Substitutions at the interface of a nanobody designed against a DUF4325 domain-containing protein

The target was a DUF4325 domain-containing protein from Methylobacteriaceae, possibly a single domain of it. All structures and binding effects described here were predicted, not measured.

Target sequence: MVIRIIDIVPGADTGTQGNIVYLCLKKLLETNHVVIVSFEDIETATSSFVNAAFVQLLDVLSFLEFKDRIKVTKSGKQINDMIKTRMLQESSKIAA

Starting nanobody (VHH) sequence: EVQLVESGGGLVQAGGSLRLSCVASGIILGPLGQAWYRQPPGNERDWVATIFRTLEFSADSVKGRFTVSRDNAKNTLYLQMNSLEPEDTATYYCWDNGNKIWGQGTLVTVSS

Computed backbone of the complex, before any changes:
């Protein structure tokens, strides 16, 4: 299953936008082993968006399950770095 | 002319129901995301519910009480509001993500 964030919300700028994406991902993961999330037409993402959309998934997925089941595409360096940094930081807190 | 026009607002007693409509003209509401937002008096615009393809999502504050739906034949987005509470008093706006436009809003007042 492939989804574009820009088809669901106007951008990756706010926690509210992130929470809507999170709810969508949570439902899609019930019927899809892998969900491909595209940042097409989105140049940057805020930490508030990433926390709500992806970090919040650690409430229902392990970090390994997240890496296996969520694939991000068409994302620039800023977005990739933001996601990687936030997910690693939060997964380290859980393990600690 | 491209616009979204909300209707169905009004005064209702607590525990009552309303159905809001948002009719699109000059554009076609596609399977992409449409949403309802609301702005309580003196407050910021808050997300209420979103429909994306066949999936619907709502804010925790309205979960189980409000249902968003879309009728493609009528080019219309709906919000069914049940078990209304005074805290639901707000101006309700529709949003179409595909064309990035807002409606003008419809006022809902819930009296105790």

Residues are numbered sequentially along each chain, not by an antibody scheme. In the starting design, Phe52, Leu55 and Phe57 of CDR2 and the framework residue Trp47 covered a largely hydrophobic surface formed by target Ile3, Ile8, Ile20, Leu23, Cys24, Lys27 and Leu28. In CDR1, Leu32 rested against target Asp7, and Gly33 shared a backbone hydrogen bond with the same residue. In CDR3, Trp95 lay on target Pro10, while Asn97 hydrogen-bonded to the backbone of target Ile6 and Asp7. Each subsequent design was made from, and compared with, the best one so far, termed the parent sequence.

1. F57M replaced a CDR2 ring that lay against target Leu23, Cys24 and Lys27. Predicted affinity rose, and the design became the parent sequence. Met57 touched the same residues, so the contacts alone did not explain the gain; a flexible hydrophobic chain may have fitted this helical surface better than a rigid ring.

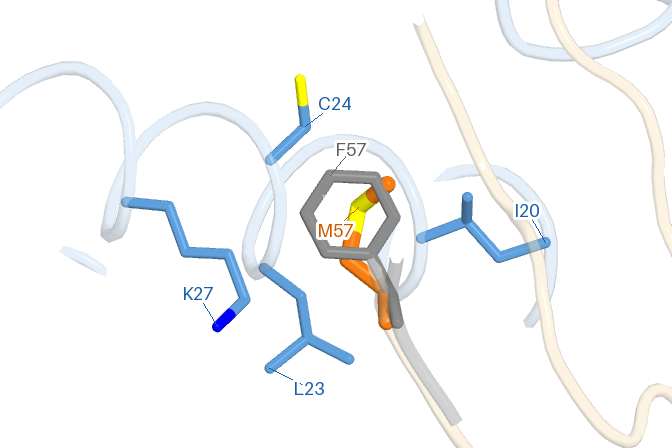
F57M, with the old side chain in gray, the new one in orange, and target Ile20, Leu23, Cys24 and Lys27 in blue. Each close-up shows one of several predicted models, with close polar atoms joined by dashes; the text counts only contacts that most of the models share.

2. L32Y+R53I altered Leu32, which touched target Asp7, and Arg53 of CDR2, which hydrogen-bonded to the backbone of target Val2. The pair was predicted to be neutral and was not retained. Tyr32 still met Asp7, whereas Ile53 lost the hydrogen bond and only grazed target Met1. That bond seemed dispensable, unless the tyrosine compensated for it.

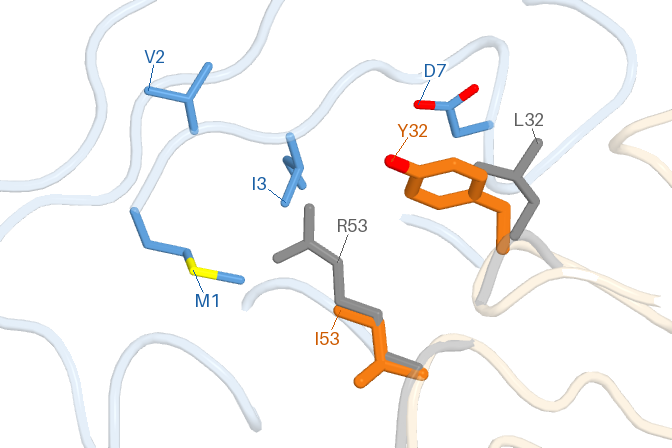
L32Y+R53I with target Met1, Val2, Ile3 and Asp7.

3. R53W+L55M changed the arginine bonded to target Val2 and the CDR2 leucine resting on target Lys27 and Leu28. The calculation strongly disfavored this design, and it was set aside. Trp53 found no lasting contact, while Met55 kept the leucine's partners and added target Cys24. Because design 2 had tolerated losing the Val2 bond, the bulk of tryptophan or the altered shape at position 55 seemed a likelier cause.

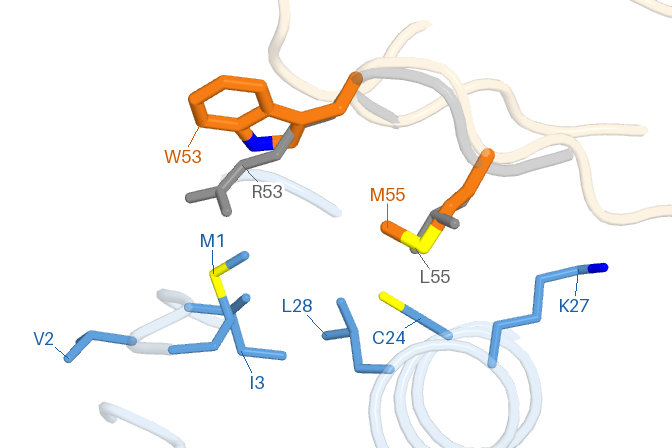
R53W+L55M with target Met1, Val2, Ile3, Cys24, Lys27 and Leu28.

4. L55T changed only the leucine lying against target Lys27 and Leu28. Predicted affinity fell sharply, so leucine stayed. Thr55 reached Lys27 but not Leu28, and binder Met57 exchanged its contact with target Lys27 for one with Ile20. The shorter, more polar side chain probably covered this hydrophobic part of the helix poorly.

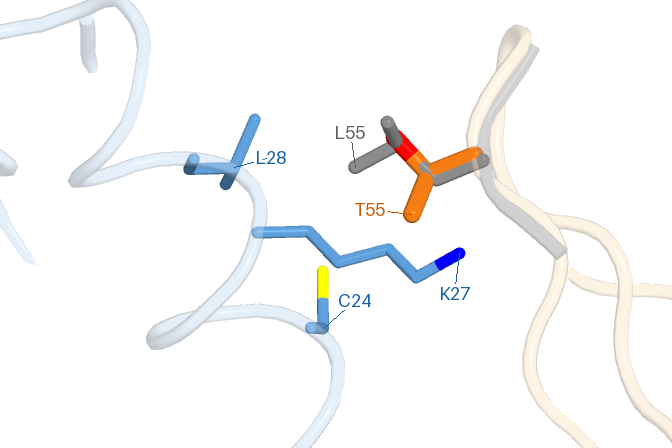
L55T beside target Cys24, Lys27 and Leu28.

5. F52I removed the CDR2 ring seated among target Ile3, Asp7, Ile8 and Cys24. The substitution was predicted to be highly damaging and was discarded. The nanobody could no longer be placed reliably on the target, leaving its contacts unknown. Isoleucine, though hydrophobic, presumably lacked the reach and flat face needed to span these residues.

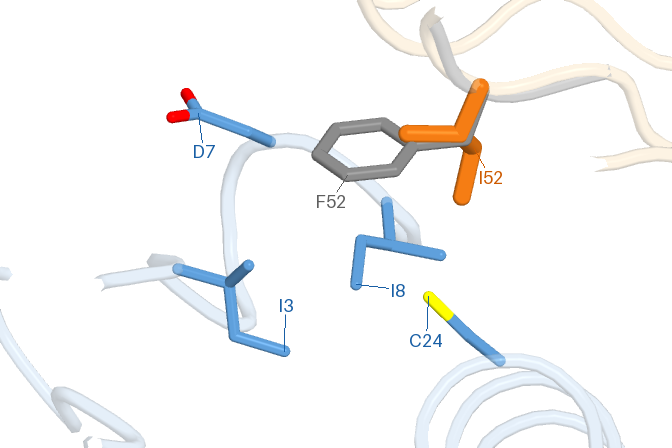
F52I laid onto the parent's pose, with target Ile3, Asp7, Ile8 and Cys24.

6. L32Y+T50S combined substitutions at Leu32, next to target Asp7, and at Thr50 of CDR2, which contacted target Ile20. Together they were predicted to be deleterious, and the parent sequence stood. Tyr32 remained on Asp7, but Ser50 scarcely reached Ile20. Binder Arg53 also lost its bond to target Val2, and binder Met57 traded target Lys27 for Ile20. Since L32Y had appeared in a neutral design, the missing threonine methyl group was a plausible cause, although T50S was never examined alone.

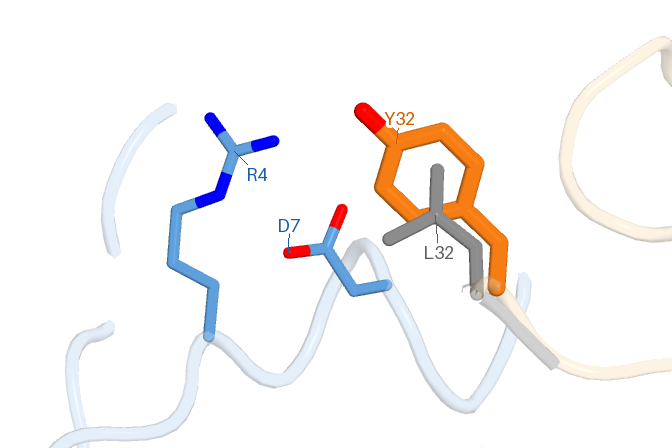
L32Y near target Arg4 and Asp7.

7. S58H enlarged a CDR2 serine that made only glancing contact with target Leu23. It was predicted to be tolerated, without benefit, and was not adopted. His58 touched Leu23 just as lightly, as might be expected at the rim of an interface.

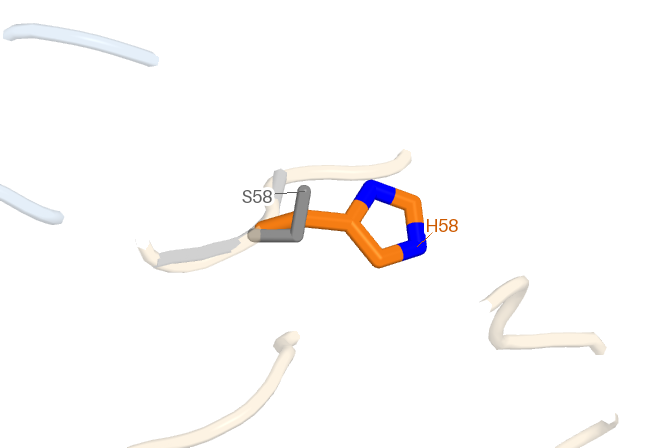
S58H, with no target residue close enough to be drawn.

8. G33W+N97Q altered Gly33, the backbone partner of target Asp7, and Asn97, which bonded to the backbone of target Ile6 and Asp7 and touched Val9. The pair was predicted to destabilize the complex severely and was rejected. No reliable binding arrangement emerged. Tryptophan may have crowded the closely approaching backbones, or the longer glutamine may have misplaced its amide; the effects could not be separated.

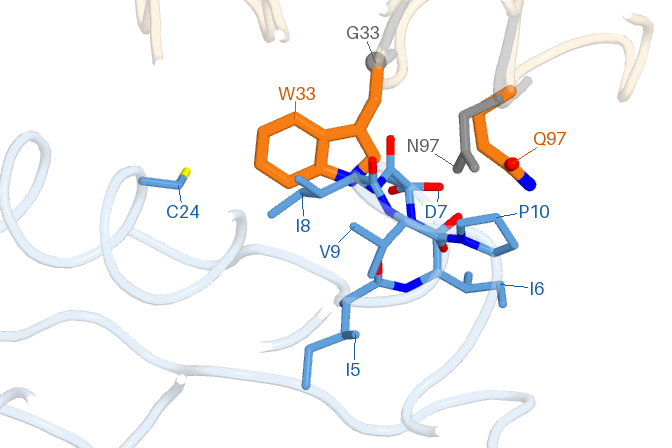
G33W+N97Q laid onto the parent's pose, with target Ile5 through Pro10 and Cys24.

9. E56Y replaced a CDR2 glutamate whose backbone hydrogen-bonded to target Lys27. The calculation disfavored it, and glutamate was kept. Tyr56 only brushed Lys27, although binder Lys100 gained a bond to the backbone of target Ile6. Removing a negative charge near the target lysine may have contributed to the decline.

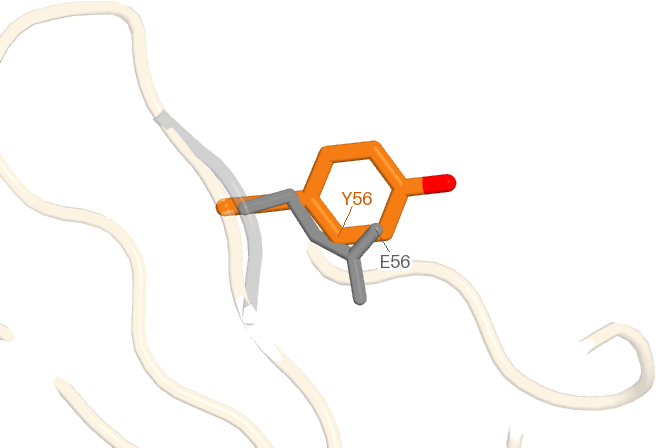
E56Y, with no target residue within drawing range.

10. L32A shortened the CDR1 leucine that rested on target Asp7. This was predicted to be beneficial, and it joined F57M in the parent sequence. Ala32 preserved the Asp7 contact, and no new partner for it accounted for the gain. A methyl group may have sufficed beside the charged aspartate, where the rest of the leucine offered little.

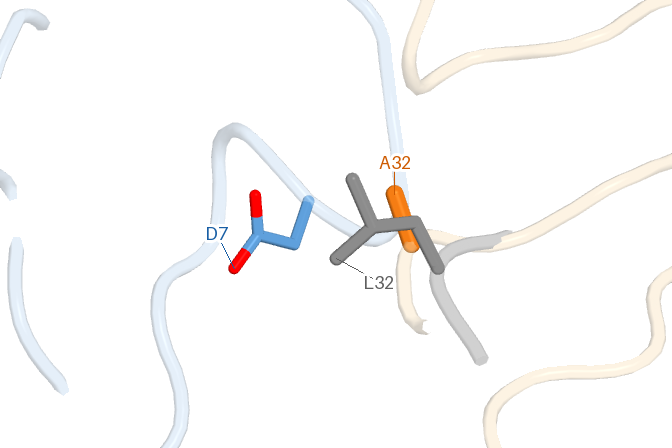
L32A beside target Asp7.

11. T50V exchanged a hydroxyl for a methyl group in the CDR2 residue contacting target Ile20. Predicted affinity fell steeply, and the design was dropped. Val50 had no persistent target contact, binder Phe52 lost target Asp7, and binder Asn97 lost the bonds it made in this parent to the backbone of target Ile6 and Val9. As valine and threonine have similar shapes, the hydroxyl may have helped position the binding loops, though design 6 suggested that a hydroxyl alone was insufficient.

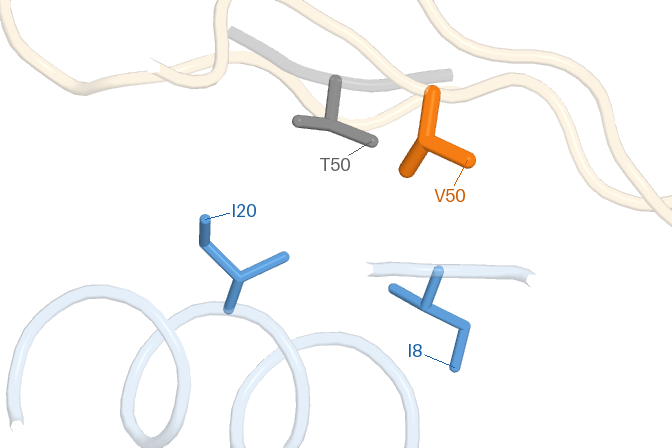
T50V with target Ile8 and Ile20.

12. A32G+F52M changed the alanine on target Asp7 and the ring among target Ile3, Asp7, Ile8 and Cys24. The combination was predicted to be strongly deleterious, and neither substitution was kept. The modelled complex was too uncertain to assign contacts. The resemblance to design 5 pointed toward loss of the ring, but glycine might also have loosened CDR1.

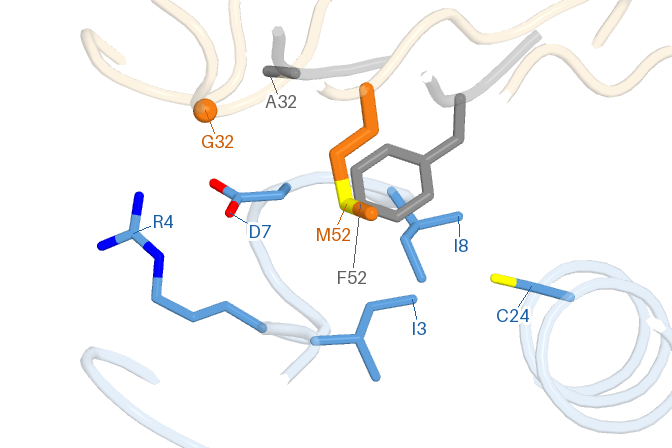
A32G+F52M with target Ile3, Arg4, Asp7, Ile8 and Cys24.

13. A32S+G33E altered adjacent CDR1 residues, one touching target Asp7 and the other bonded to its backbone. The design was heavily disfavored by the calculation and went no further. It yielded no dependable pose. Glutamate could have been both too large for the site and repelled by the aspartate, although a contribution from Ser32 could not be excluded.

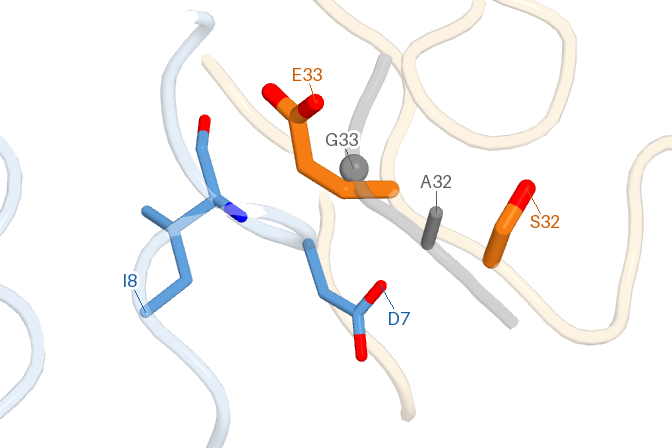
A32S+G33E beside target Asp7 and Ile8.

14. E56P replaced the CDR2 glutamate, which in this parent only skimmed target Lys27. It was predicted to destabilize the complex, leaving the parent sequence unchanged. Pro56 made similarly faint contact, so the contacts offered no explanation. Both substitutions at this position removed a negative charge, consistent with a loose attraction to the lysine; proline may also have strained the loop.

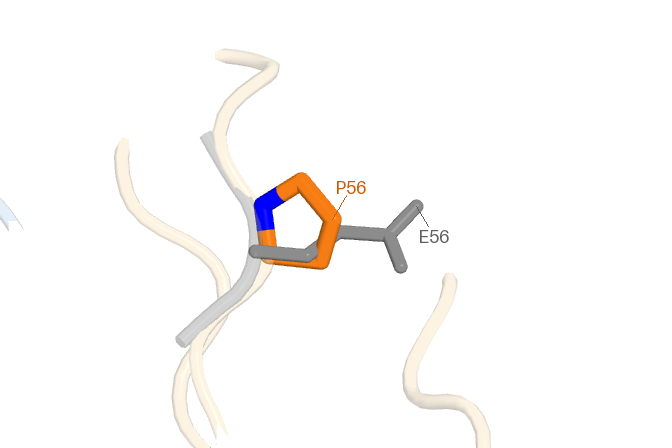
E56P, with no target residue near enough to appear.

15. G33S+K100R changed the glycine bonded to the backbone of target Asp7 and a CDR3 lysine that lightly touched target Ile6, Val9 and Pro10. Predicted affinity rose greatly, and both substitutions entered the parent sequence. Ser33 kept the original bond, added hydrogen bonds to the backbone of target Asp7 and Ile8, and nestled against Ile8. Arg100 lay on target Pro10 and bonded to its backbone, while binder Asn97 gave up its bond to target Val9. A small hydroxyl-bearing side chain and a long hydrogen-bond donor both plausibly suited this accessible backbone, but neither could be credited alone.

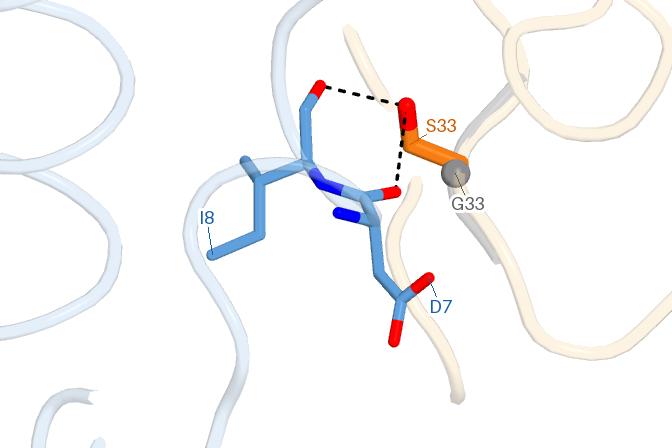
G33S beside target Asp7 and Ile8.

16. G98R+N99H altered two CDR3 residues with no sustained target contact. Predicted affinity was essentially unchanged, and the pair was not carried forward. Neither new side chain engaged the target, probably because this part of the loop faced solvent.

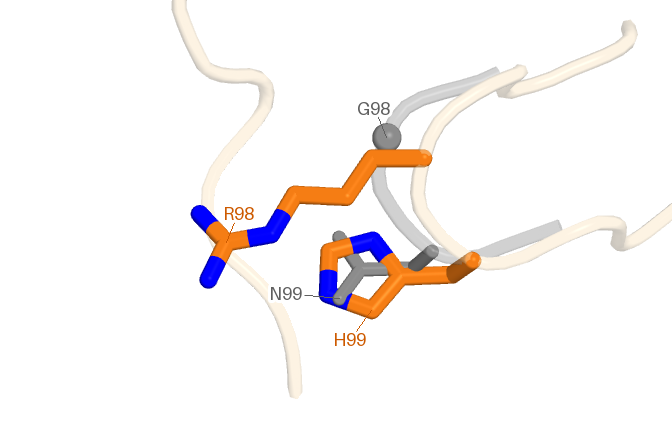
G98R+N99H, with no target residue close enough to be drawn.

17. L55Q+N97T replaced the leucine on target Lys27 and Leu28 and the asparagine that bonded to target Ile6 and Asp7 and touched Val9. The design was predicted to be damaging and was not retained. Gln55 kept only Leu28, Thr97 touched Asp7 without the backbone hydrogen bonds, and binder Met57 lost target Lys27. Poorer hydrophobic coverage, loss of the Asn97 amide, or both could have been responsible.

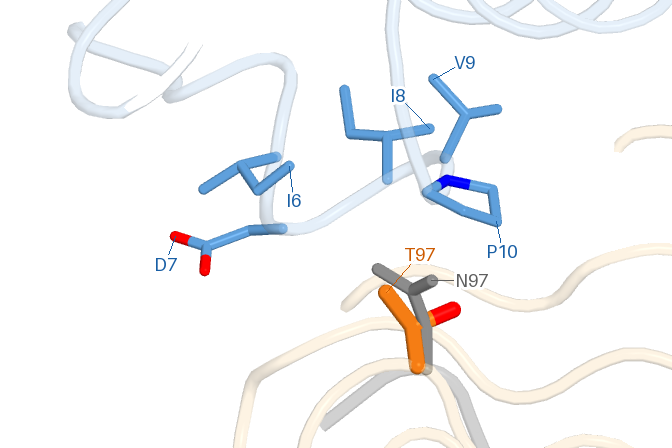
N97T with target Ile6, Asp7, Ile8, Val9 and Pro10.

18. P31K+N99H changed one residue in CDR1 and one in CDR3, neither of which consistently touched the target. The substitutions were predicted to be neutral, so the parent sequence remained. Lys31 and His99 likewise found no steady partner, suggesting that both lay outside the binding surface.

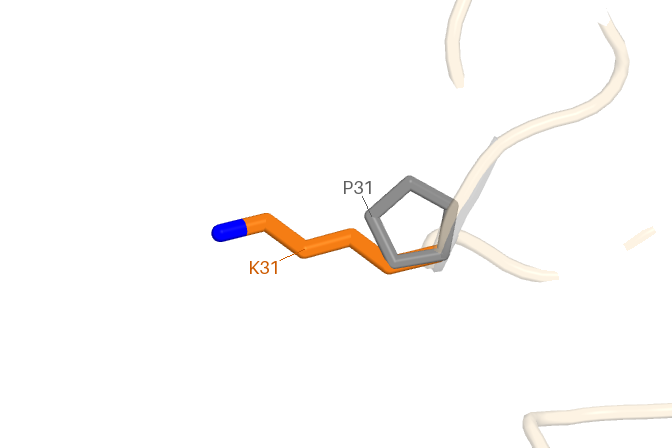
P31K, with no target residue within drawing range.

19. S58D put a negative charge at the CDR2 position that grazed target Leu23. The calculation neither favored nor disfavored it, and serine was kept. Asp58 remained marginal to the interface. Binder Met57 lost its contact with target Lys27, which suggested that this contact alone mattered little.

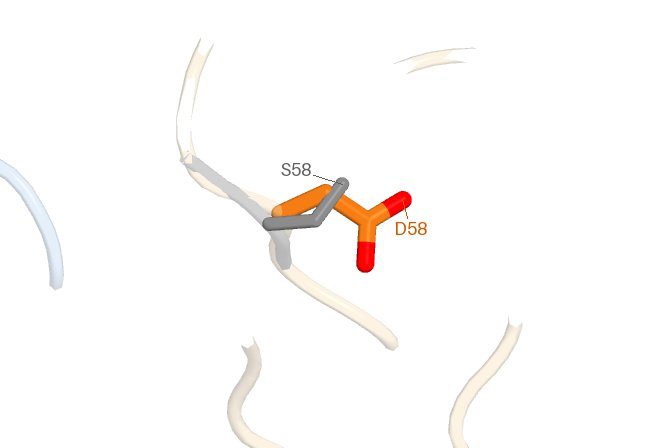
S58D, with no target residue near enough to appear.

The best design overall was design 15, which carried L32A+G33S+F57M+K100R. The calculation strongly favored it over the starting design, and its interface was predicted with confidence.

Final nanobody sequence: EVQLVESGGGLVQAGGSLRLSCVASGIILGPASQAWYRQPPGNERDWVATIFRTLEMSADSVKGRFTVSRDNAKNTLYLQMNSLEPEDTATYYCWDNGNRIWGQGTLVTVSS

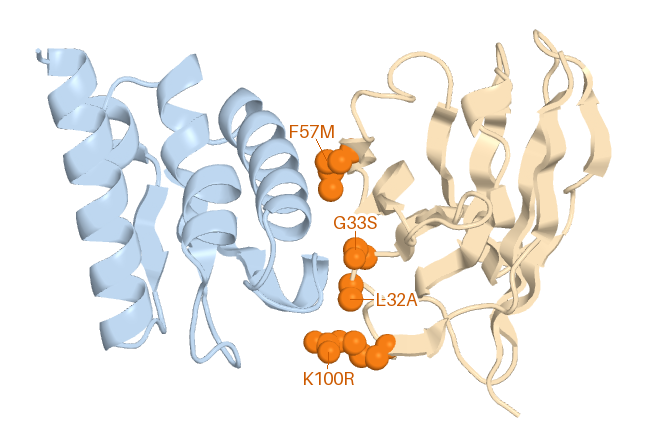
The whole final complex, with the target in pale blue, the binder in pale orange, and side chains that differ from the start as orange spheres.

The predictions favored a binder that met this target with two kinds of chemistry. The first was hydrophobic coverage of the target surface from Ile20 to Leu28, together with Ile3 and Ile8. Here the preferred binder residues were an aromatic phenylalanine at position 52, leucine at 55, a flexible methionine at 57, and threonine, with both its methyl and its hydroxyl, at 50. Glutamate was preferred at 56, near target Lys27. Binder Trp47, on target Thr16, Ile20 and Leu23, and binder Trp95, on target Pro10, also belonged to the interface but were never varied.

The second was hydrogen bonding to the target backbone from Ile6 to Pro10. This came from binder Asn97 and from Ser33 and Arg100, which were favored as a pair, with a compact alanine alongside at 32. Binder positions 31, 58, 98 and 99 accepted the substitutions tried without predicted gain. The predictions argued against removing the ring at 52, shortening the leucine at 55, or replacing Thr50 or Glu56. On the less certain evidence of paired substitutions, they also disfavored bulky or acidic residues at 33 and departures from asparagine at 97.